# Substitutions in a minibinder against a DUF3846 protein

A proline on one of the target's strands sits at the heart of this site, with aromatic and aliphatic binder side chains gathered around it. The target is a DUF3846 domain-containing protein from Bacillota, possibly a single domain of it, and the binder is a 92-residue miniprotein that meets it with two helices. All structures and binding changes here are computed from predicted interfaces, not measured.

Target sequence: MKCLLIRPGQQPEEAVISDDLQSIQRFLGGPVEAIPFSLDWAAILSNANGPFHEEAEPNRVHKGEMIYGPFLVVGAARTRYKSLNAEQMERYKDMFRLDGDGE

Starting binder: SVRIVIRPAKRAIRFLEEFRDNIEAVYYLADFYYQEAKKYLSVPSVSQEAIRRFIAILNTFLSKYTDDPEIARRNLDDLLRALRDLVEELEQ

Co-folded model of the target and the binder:
Amino acid sequence: MKCLLIRPGQQPEEAVISDDLQSIQRFLGGPVEAIPFSLDWAAILSNANGPFHEEAEPNRVHKGEMIYGPFLVVGAARTRYKSLNAEQMERYKDMFRLDGDGE
Amino acid sequence: SVRIVIRPAKRAIRFLEEFRDNIEAVYYLADFYYQEAKKYLSVPSVSQEAIRRFIAILNTFLSKYTDDPEIARRNLDDLLRALRDLVEELEQ
């Protein structure tokens, strides 16, 4: 699935990953915690254990919560994850863009 | 552990409160958390009593689907009360 990958200290990048939960868990390094974007059919996928590990690197704040380590932004159908569309991709790149020279 | 239930339950309460006047959003959020919670059934490191109770609370609300705003608000109030009670019990 076509998604957005956001690593600590890095600009959002487009990525293609498998949509199965086991592959996502291996990529994130732990159980998946999913945080929905309301009515946009999209979600943040992060390592659910991130807040409990001292070595976990702070990444972004979303709705007053710190997300630790790398996370994904994916499309979210009722029972499965799916690719982001082009409009979602641009919106979430803008949302999670780090400031700098305003690229 | 019960942490895997407490965090999403607390987040669900906050999001449901934020969108309480939007029936579509409320049912989307409840269904989202229901589907996510089901992924932890039979996962040994997760309290099966806690996760099944979380699922049952969400399923009760989802089974009463309605497009009537008044009934949906009453059902949402019941859902929020049940989720808060669950969190309080798990945090003891």

Each step makes substitutions in the running best, which is initially the starting binder. Residues belong to the binder unless marked as the target's.

## p.Arg11Val/p.Lys39Arg

Is p.Arg11Val/p.Lys39Arg predicted to be a gain, a loss or neutral for binding?

A loss. Arg11, in the first helix, forms salt bridges with target Glu33 and Glu65 and touches target Ile35. Lys39, in the second, hydrogen-bonds to target Tyr81. Valine removes one charge, while arginine keeps the other in a bulkier group. The variant cannot be placed confidently, so the responsible change is unclear.

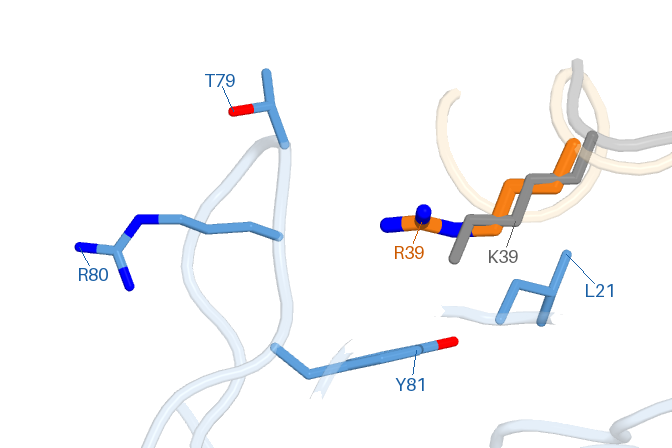
Close-up of p.Lys39Arg, old side chain gray and new orange, with target residues including Leu21 and Tyr81 in blue. Here and below, any dashes link polar atoms that lie close in one sampled model; the discussion ignores those that don't recur across predictions.

## p.Phe15Asn/p.Glu18Gln

Is p.Phe15Asn/p.Glu18Gln expected to bind more strongly than the running best?

No, more weakly. In the first helix, Phe15 lies against target Ile35, Pro36 and Lys63, and Glu18 pairs with that same lysine. The two amides give up an aromatic surface and a negative charge. Either might matter, but no reliable complex emerges to show which.

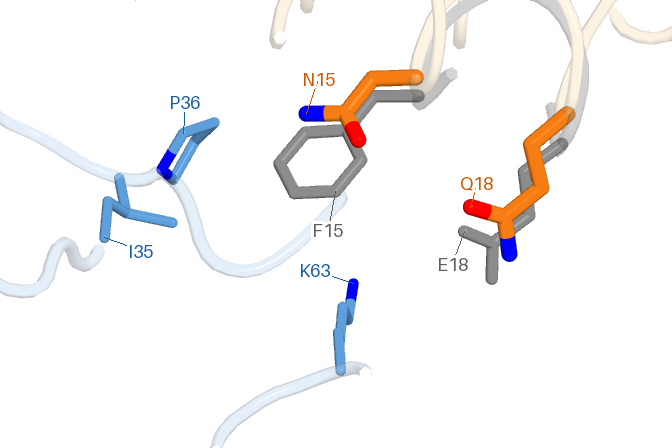
Close-up of p.Phe15Asn/p.Glu18Gln with target Ile35, Pro36 and Lys63.

## p.Phe32Leu/p.Tyr33Phe

How does p.Phe32Leu/p.Tyr33Phe alter the modelled interaction?

It diminishes it greatly. Phe32, in the second helix, covers target Ala34, Pro36 and Ala43, and Tyr33 also meets the proline. Although both substitutions look conservative, the binding arrangement becomes uncertain. A flat ring may fit these small nonpolar residues better than leucine does, though the missing tyrosine hydroxyl could also count.

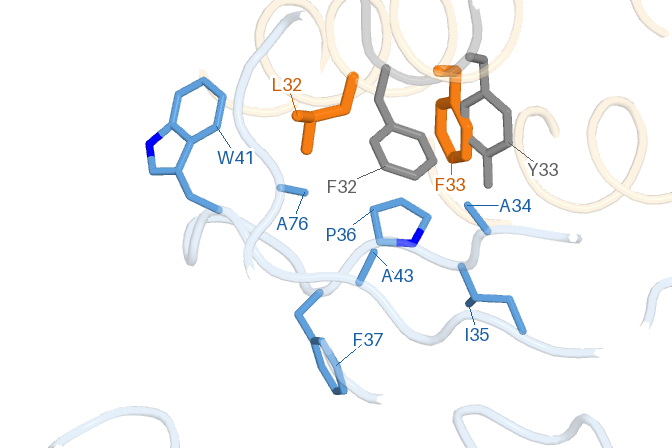
Close-up of p.Phe32Leu/p.Tyr33Phe with target Ala34, Pro36 and Ala43.

## p.Phe19Tyr/p.Leu29Lys

Does the prediction make p.Phe19Tyr/p.Leu29Lys a gain, a loss or neutral?

A large loss. Phe19 rests on target Ser38, and Leu29, from the opposite helix, on target Pro36. The variant has no dependable placement. A lysine charge beside the nonpolar proline is a plausible cause, but the hydroxyl added at 19 is not tested separately.

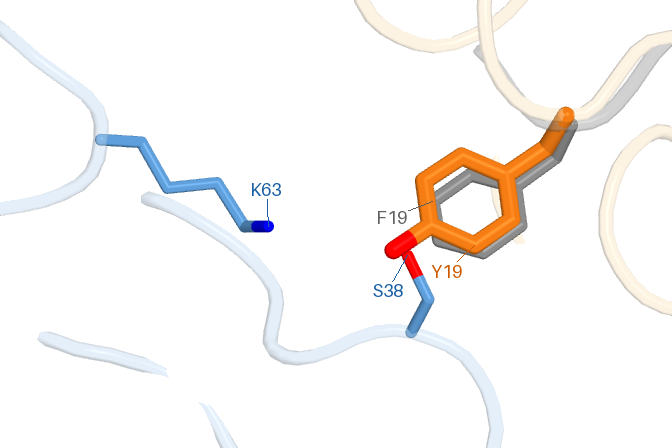
Close-up of p.Phe19Tyr, laid onto the earlier design's pose, with target Ser38 and Lys63.

## p.Glu18Val/p.Ala25Ser

Is p.Glu18Val/p.Ala25Ser a stronger predicted binder than the running best?

No, weaker. Valine cannot make Glu18's salt bridge to target Lys63, and serine puts a hydroxyl where Ala25, early in the second helix, touches target Leu39. Both seem poorer chemical matches, although the model offers no trustworthy pose to confirm it.

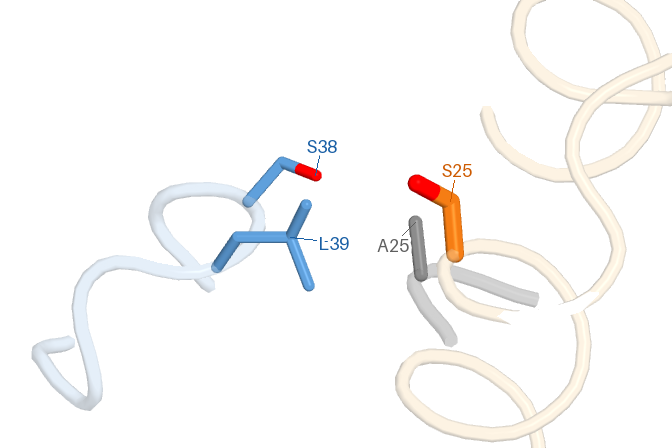
Close-up of p.Ala25Ser with target Ser38 and Leu39.

## p.Glu18Thr/p.Asn22Phe

What does p.Glu18Thr/p.Asn22Phe do to the computed interaction?

It diminishes it sharply, leaving the pose in doubt. Threonine again removes the charge facing target Lys63. Asn22, in the loop between the helices, only grazes target Leu39, and a phenylalanine there might disturb the turn. Every replacement of Glu18 so far accompanies a loss, though never on its own.

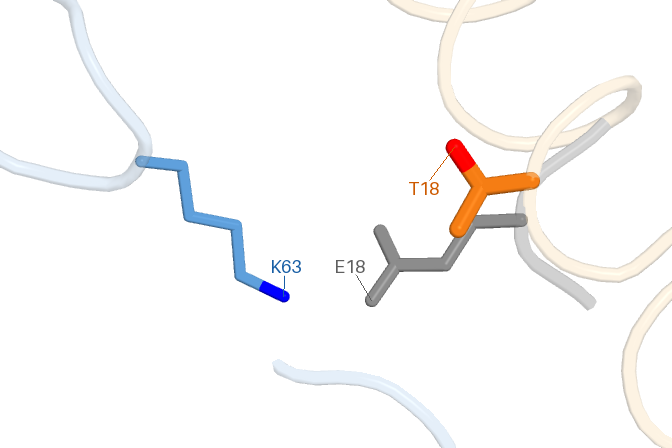
Close-up of p.Glu18Thr with target Lys63.

## p.Asp31Gly/p.Glu36Leu

Is p.Asp31Gly/p.Glu36Leu a gain, a loss or neutral for predicted binding?

A large loss. Asp31 forms a salt bridge with target Arg78, while Glu36 touches target Ala34 and hydrogen-bonds to target Tyr81. Neither new side chain can make those polar bonds, and glycine may also loosen the second helix. The prediction settles on no convincing complex.

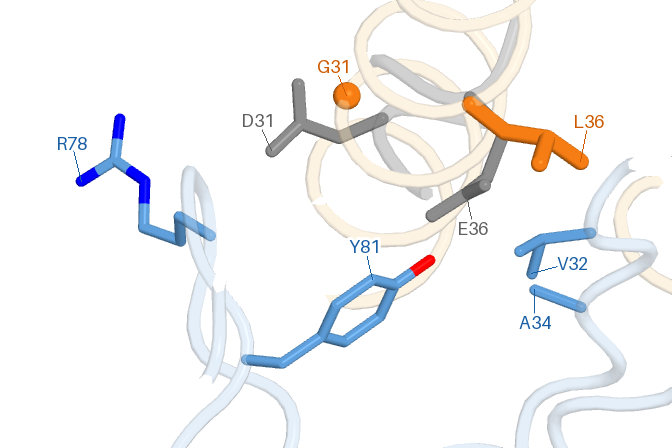
Close-up of p.Asp31Gly/p.Glu36Leu with target Ala34, Arg78 and Tyr81.

## p.Arg7Trp/p.Tyr40Val

Should p.Arg7Trp/p.Tyr40Val bind more strongly than the running best, according to the model?

No, more weakly, and its position on the target is uncertain. Arg7 pairs with target Glu33 and leans on target Phe52. Tyr40, late in the second helix, hydrogen-bonds to the backbone of target Val32. Tryptophan offers surface without charge, and valine has no hydroxyl. Their separate effects are unknown.

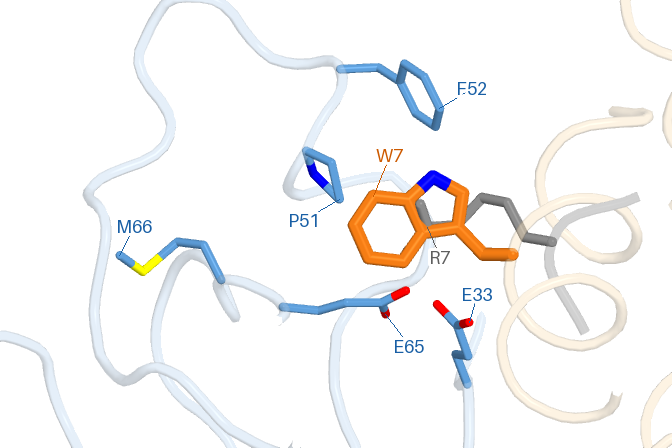
Close-up of p.Arg7Trp with target Glu33, Pro51, Phe52 and Glu65.

## p.Asn22Phe/p.Glu36Lys

How does p.Asn22Phe/p.Glu36Lys change the predicted interaction?

It diminishes it greatly. The loop phenylalanine near target Leu39 returns, now with a charge reversal where Glu36 meets target Ala34 and Tyr81. Lysine cannot accept a hydrogen bond as glutamate does. With no firm pose, and each position also changed in another large loss, neither can be singled out.

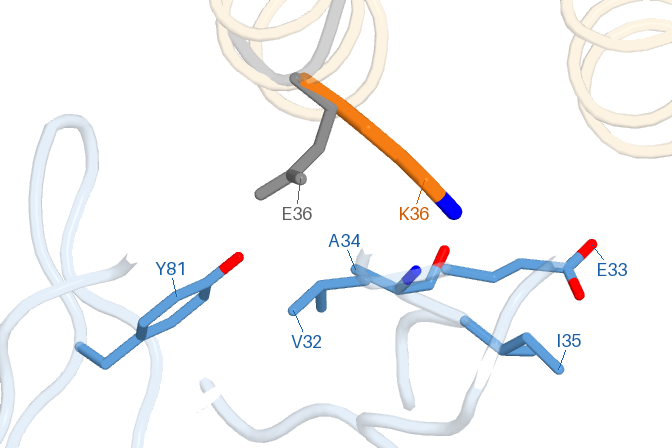
Close-up of p.Glu36Lys, laid onto the earlier design's pose, with target Ala34 and Tyr81.

## p.Phe19Glu

Is p.Phe19Glu computed to be a gain, a loss or neutral for binding?

A gain, and this variant becomes the running best. Phe19 lies against target Ser38, whereas glutamate only brushes it. Elsewhere, Arg7 gains a salt bridge to target Glu65, and Lys39 loses its hydrogen bond to target Tyr81 but stays against it. A polar side chain may suit this edge of the site better than a ring, though the contacts give no clear explanation.

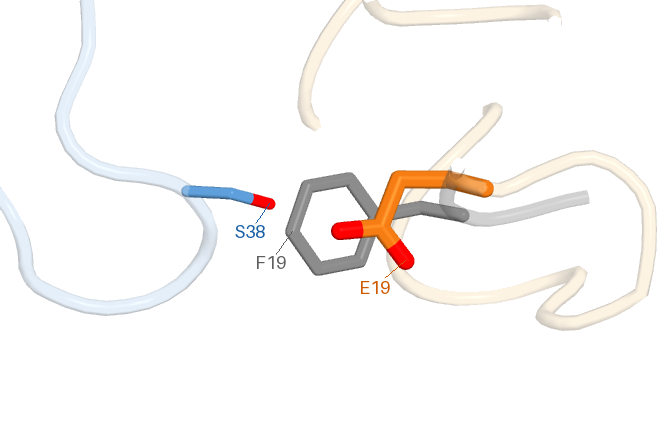
Close-up of p.Phe19Glu with target Ser38.

## p.Tyr28Trp/p.Phe32Met

Is p.Tyr28Trp/p.Phe32Met predicted to bind more strongly than the running best?

No, far more weakly. Tyr28 nestles against target Ser38, Leu39 and Trp41, hydrogen-bonding to the tryptophan's backbone. One turn along, Phe32 covers target Ala34, Pro36 and Ala43. A larger ring without the hydroxyl and a flexible methionine yield no reliable pose, suggesting that this patch needs particular shapes as well as hydrophobicity.

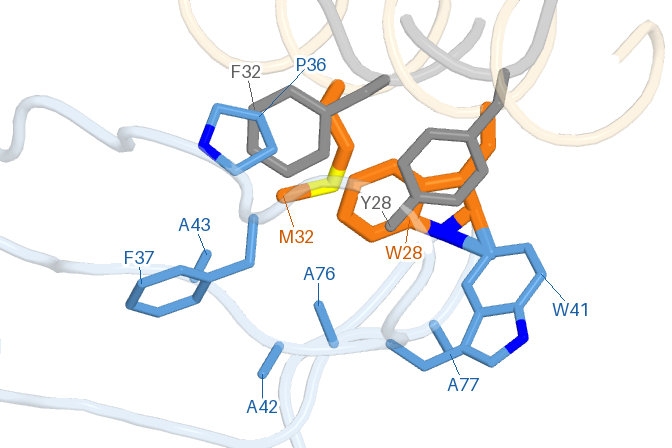
Close-up of p.Tyr28Trp/p.Phe32Met with target Pro36, Trp41 and Ala43.

## p.Val2Lys

What effect does p.Val2Lys have on the modelled interaction?

It leaves it essentially unaltered, and the running best stays. At the start of the first helix, neither valine nor lysine makes lasting contact with the target, which probably explains the tolerance. Arg14 picks up packing against target Glu65 while Arg7 loses its salt bridge to that residue.

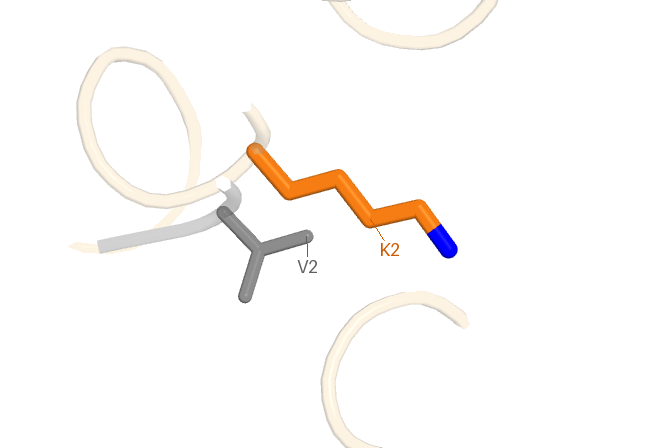
Close-up of p.Val2Lys, with no target residue near enough to be drawn.

## p.Ala25Ser/p.Lys39Trp

Does p.Ala25Ser/p.Lys39Trp count as a predicted gain, a loss or neutral?

A large loss. Ala25 sits against target Leu39, but serine only skims that residue and target Ser38. Tryptophan keeps Lys39's contact with target Tyr81 and adds target Leu21, while the bridge from Arg7 to target Glu65 disappears. Serine at 25 now features in two losses, hinting that the leucine prefers a nonpolar neighbour, though the tryptophan may share the blame.

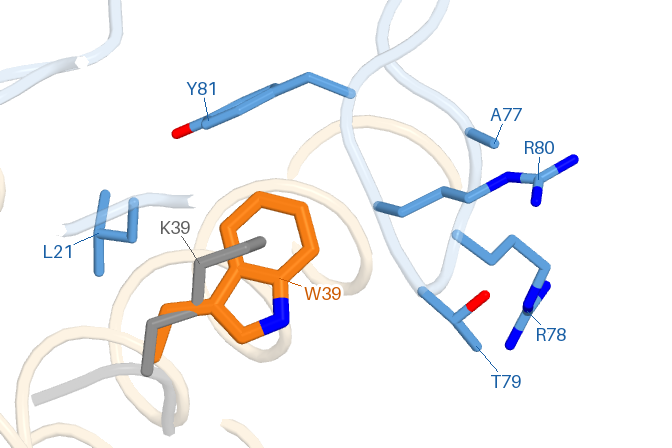
Close-up of p.Lys39Trp with target Leu21, Arg78 and Tyr81.

## p.Arg11Phe/p.Phe32Tyr

Is p.Arg11Phe/p.Phe32Tyr a stronger binder than the running best in the model?

No, much weaker, with no credible pose. Phenylalanine puts an uncharged ring where Arg11 bridges target Glu33 and Glu65. Tyrosine adds a hydroxyl where Phe32 meets target Ala34, Pro36 and Ala43, whose side chains cannot hydrogen-bond to it. That mismatch is a likely contributor but is not isolated.

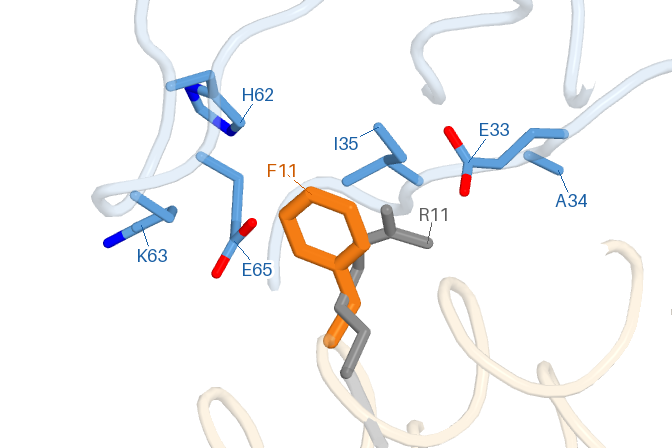
Close-up of p.Arg11Phe with target Glu33, Ile35 and Glu65.

## p.Arg7Ile/p.Arg11Ser

How does p.Arg7Ile/p.Arg11Ser affect the predicted interaction?

It diminishes it severely. Both arginines form salt bridges with target Glu33 and Glu65. Ile7 merely rests on target Glu33 and no longer reaches target Phe52, while Ser11 scarcely touches that glutamate. Ile4 gains contact with target Pro31, but this apparently cannot offset stripping both positive charges from beside an acidic patch.

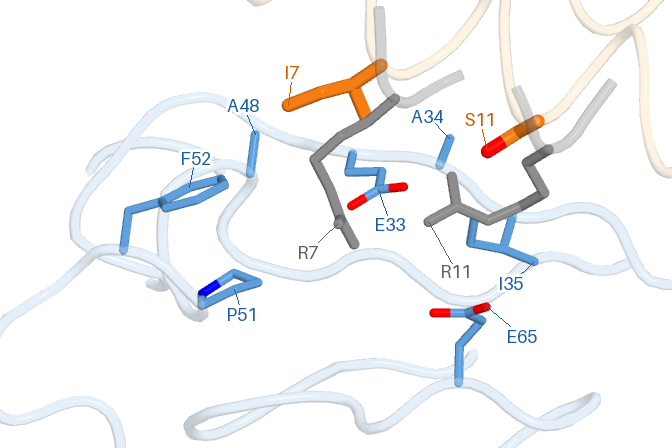
Close-up of p.Arg7Ile/p.Arg11Ser with target Glu33, Phe52 and Glu65.

## p.Asn22Ile/p.Leu29Phe

Is p.Asn22Ile/p.Leu29Phe expected to be a gain, a loss or neutral for binding?

Neutral, so it is not carried forward. Ile22 grazes target Leu39 just as asparagine does. Phe29 keeps leucine's contact with target Pro36 and extends to target Ser38. Tyr28 gains contact with target Phe37, Lys39 regains its hydrogen bond to target Tyr81, and Arg7 loses its bridge to target Glu65. Position 29 seems to accept a larger nonpolar group.

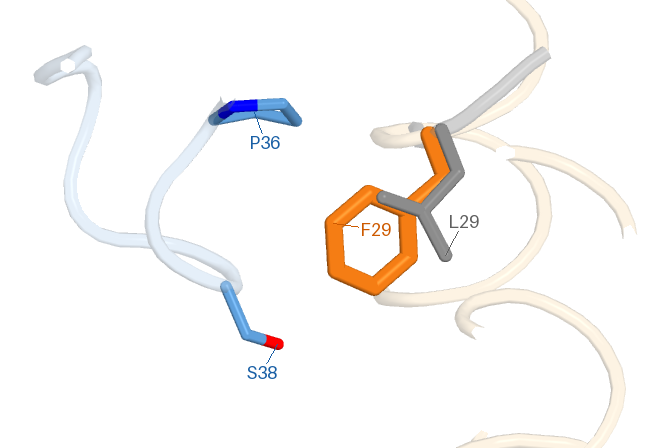
Close-up of p.Leu29Phe with target Pro36 and Ser38.

## p.Phe32Gly/p.Lys39Gln

Is p.Phe32Gly/p.Lys39Gln modelled as a stronger binder than the running best?

No, far weaker, and it cannot be positioned with confidence. Glycine removes the whole ring covering target Ala34, Pro36 and Ala43, and glutamine shortens and neutralizes the side chain beside target Tyr81. Leucine, methionine, tyrosine and glycine at 32 all accompany large losses, which implicates that position even though each comes with a second substitution.

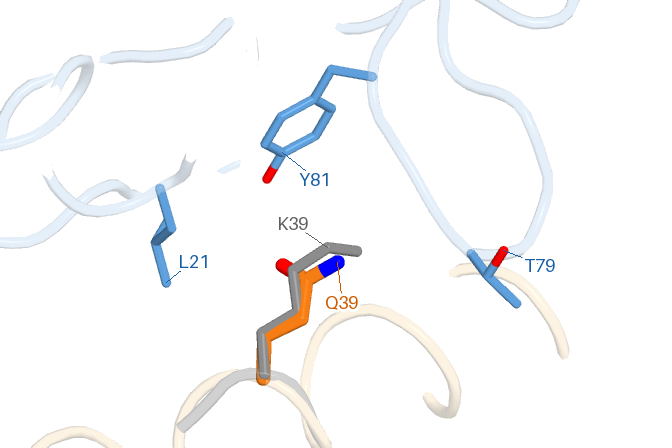
Close-up of p.Lys39Gln, laid onto the earlier design's pose, with target Leu21, Thr79 and Tyr81.

## p.Pro8Ala/p.Ala9Val

How does p.Pro8Ala/p.Ala9Val alter the computed interaction?

It enhances it greatly, and both substitutions join the running best. Neither position touches the target consistently, before or after. The new contacts arise elsewhere: Ile4 meets target Ala48, and Val43, in a loop, meets target Pro31. Proline interrupts helical hydrogen bonding, so removing it may let the first helix sit better, but its share cannot be separated from the valine's.

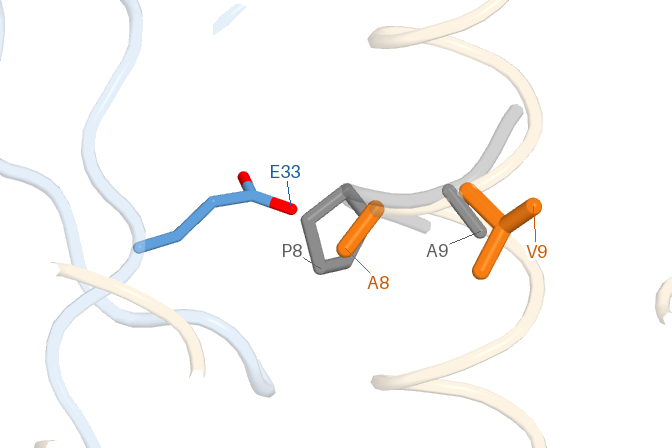
Close-up of p.Pro8Ala/p.Ala9Val with target Glu33.

## p.Arg11Ser/p.Tyr40Leu

Is p.Arg11Ser/p.Tyr40Leu predicted to be a gain, a loss or neutral?

A gain, and it becomes the running best. Ser11 gives up arginine's salt bridges to target Glu33 and Glu65 and just brushes target Ile35. Leu40 loses tyrosine's hydrogen bond to the backbone of target Val32, lightly touching that residue and target Pro31. Arg7 also loses its bridge to target Glu65. These lost contacts do not explain the gain. Unlike in p.Arg7Ile/p.Arg11Ser, however, Arg7 still pairs with target Glu33, which may make Arg11 dispensable.

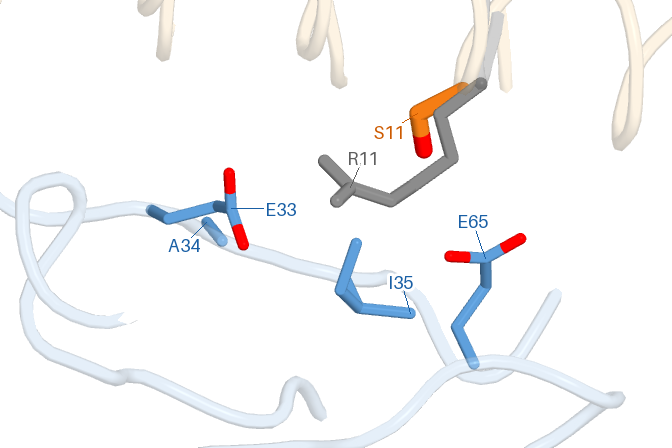
Close-up of p.Arg11Ser with target Glu33, Ile35 and Glu65.

## The resulting design

The overall best carries p.Pro8Ala/p.Ala9Val/p.Arg11Ser/p.Phe19Glu/p.Tyr40Leu. It is predicted to bind far better than the starting binder, with a confidently modelled interface.

Final binder: SVRIVIRAVKSAIRFLEEERDNIEAVYYLADFYYQEAKKLLSVPSVSQEAIRRFIAILNTFLSKYTDDPEIARRNLDDLLRALRDLVEELEQ

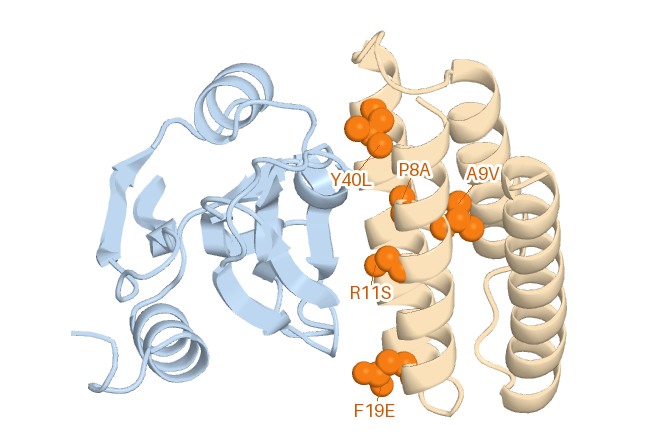
The whole final complex, with the target pale blue, the binder pale orange and side chains that differ from the start as orange spheres.

## What does this target want from a binder?

The predictions favor nonpolar cover for target Ala34, Ile35, Pro36 and Ala43. Phe32 has the strongest support, backed by Phe15, Tyr33 and leucine or phenylalanine at 29. Alongside, Tyr28 supplies a ring and hydrogen bonds to the backbone of target Phe37 and Trp41, and little Ala25 fits against target Leu39.

Around that centre, they favor complementary polar partners: Arg7 for target Glu33, Glu18 for target Lys63, Asp31 for target Arg78 and Glu36 for target Tyr81. These preferences are inferred from paired substitutions. Arg14 also pairs with target Glu65, but is never varied.

The predictions further favor a first helix without the proline at 8, glutamate over phenylalanine at 19, and, taken together, serine at 11 and leucine at 40. They argue against replacing Phe32, putting a charge at 29, serine at 25 or phenylalanine at 22, and removing Arg7 and Arg11 together. Added contacts alone are a poor guide here, and the largest predicted gain comes from positions with no steady contact of their own.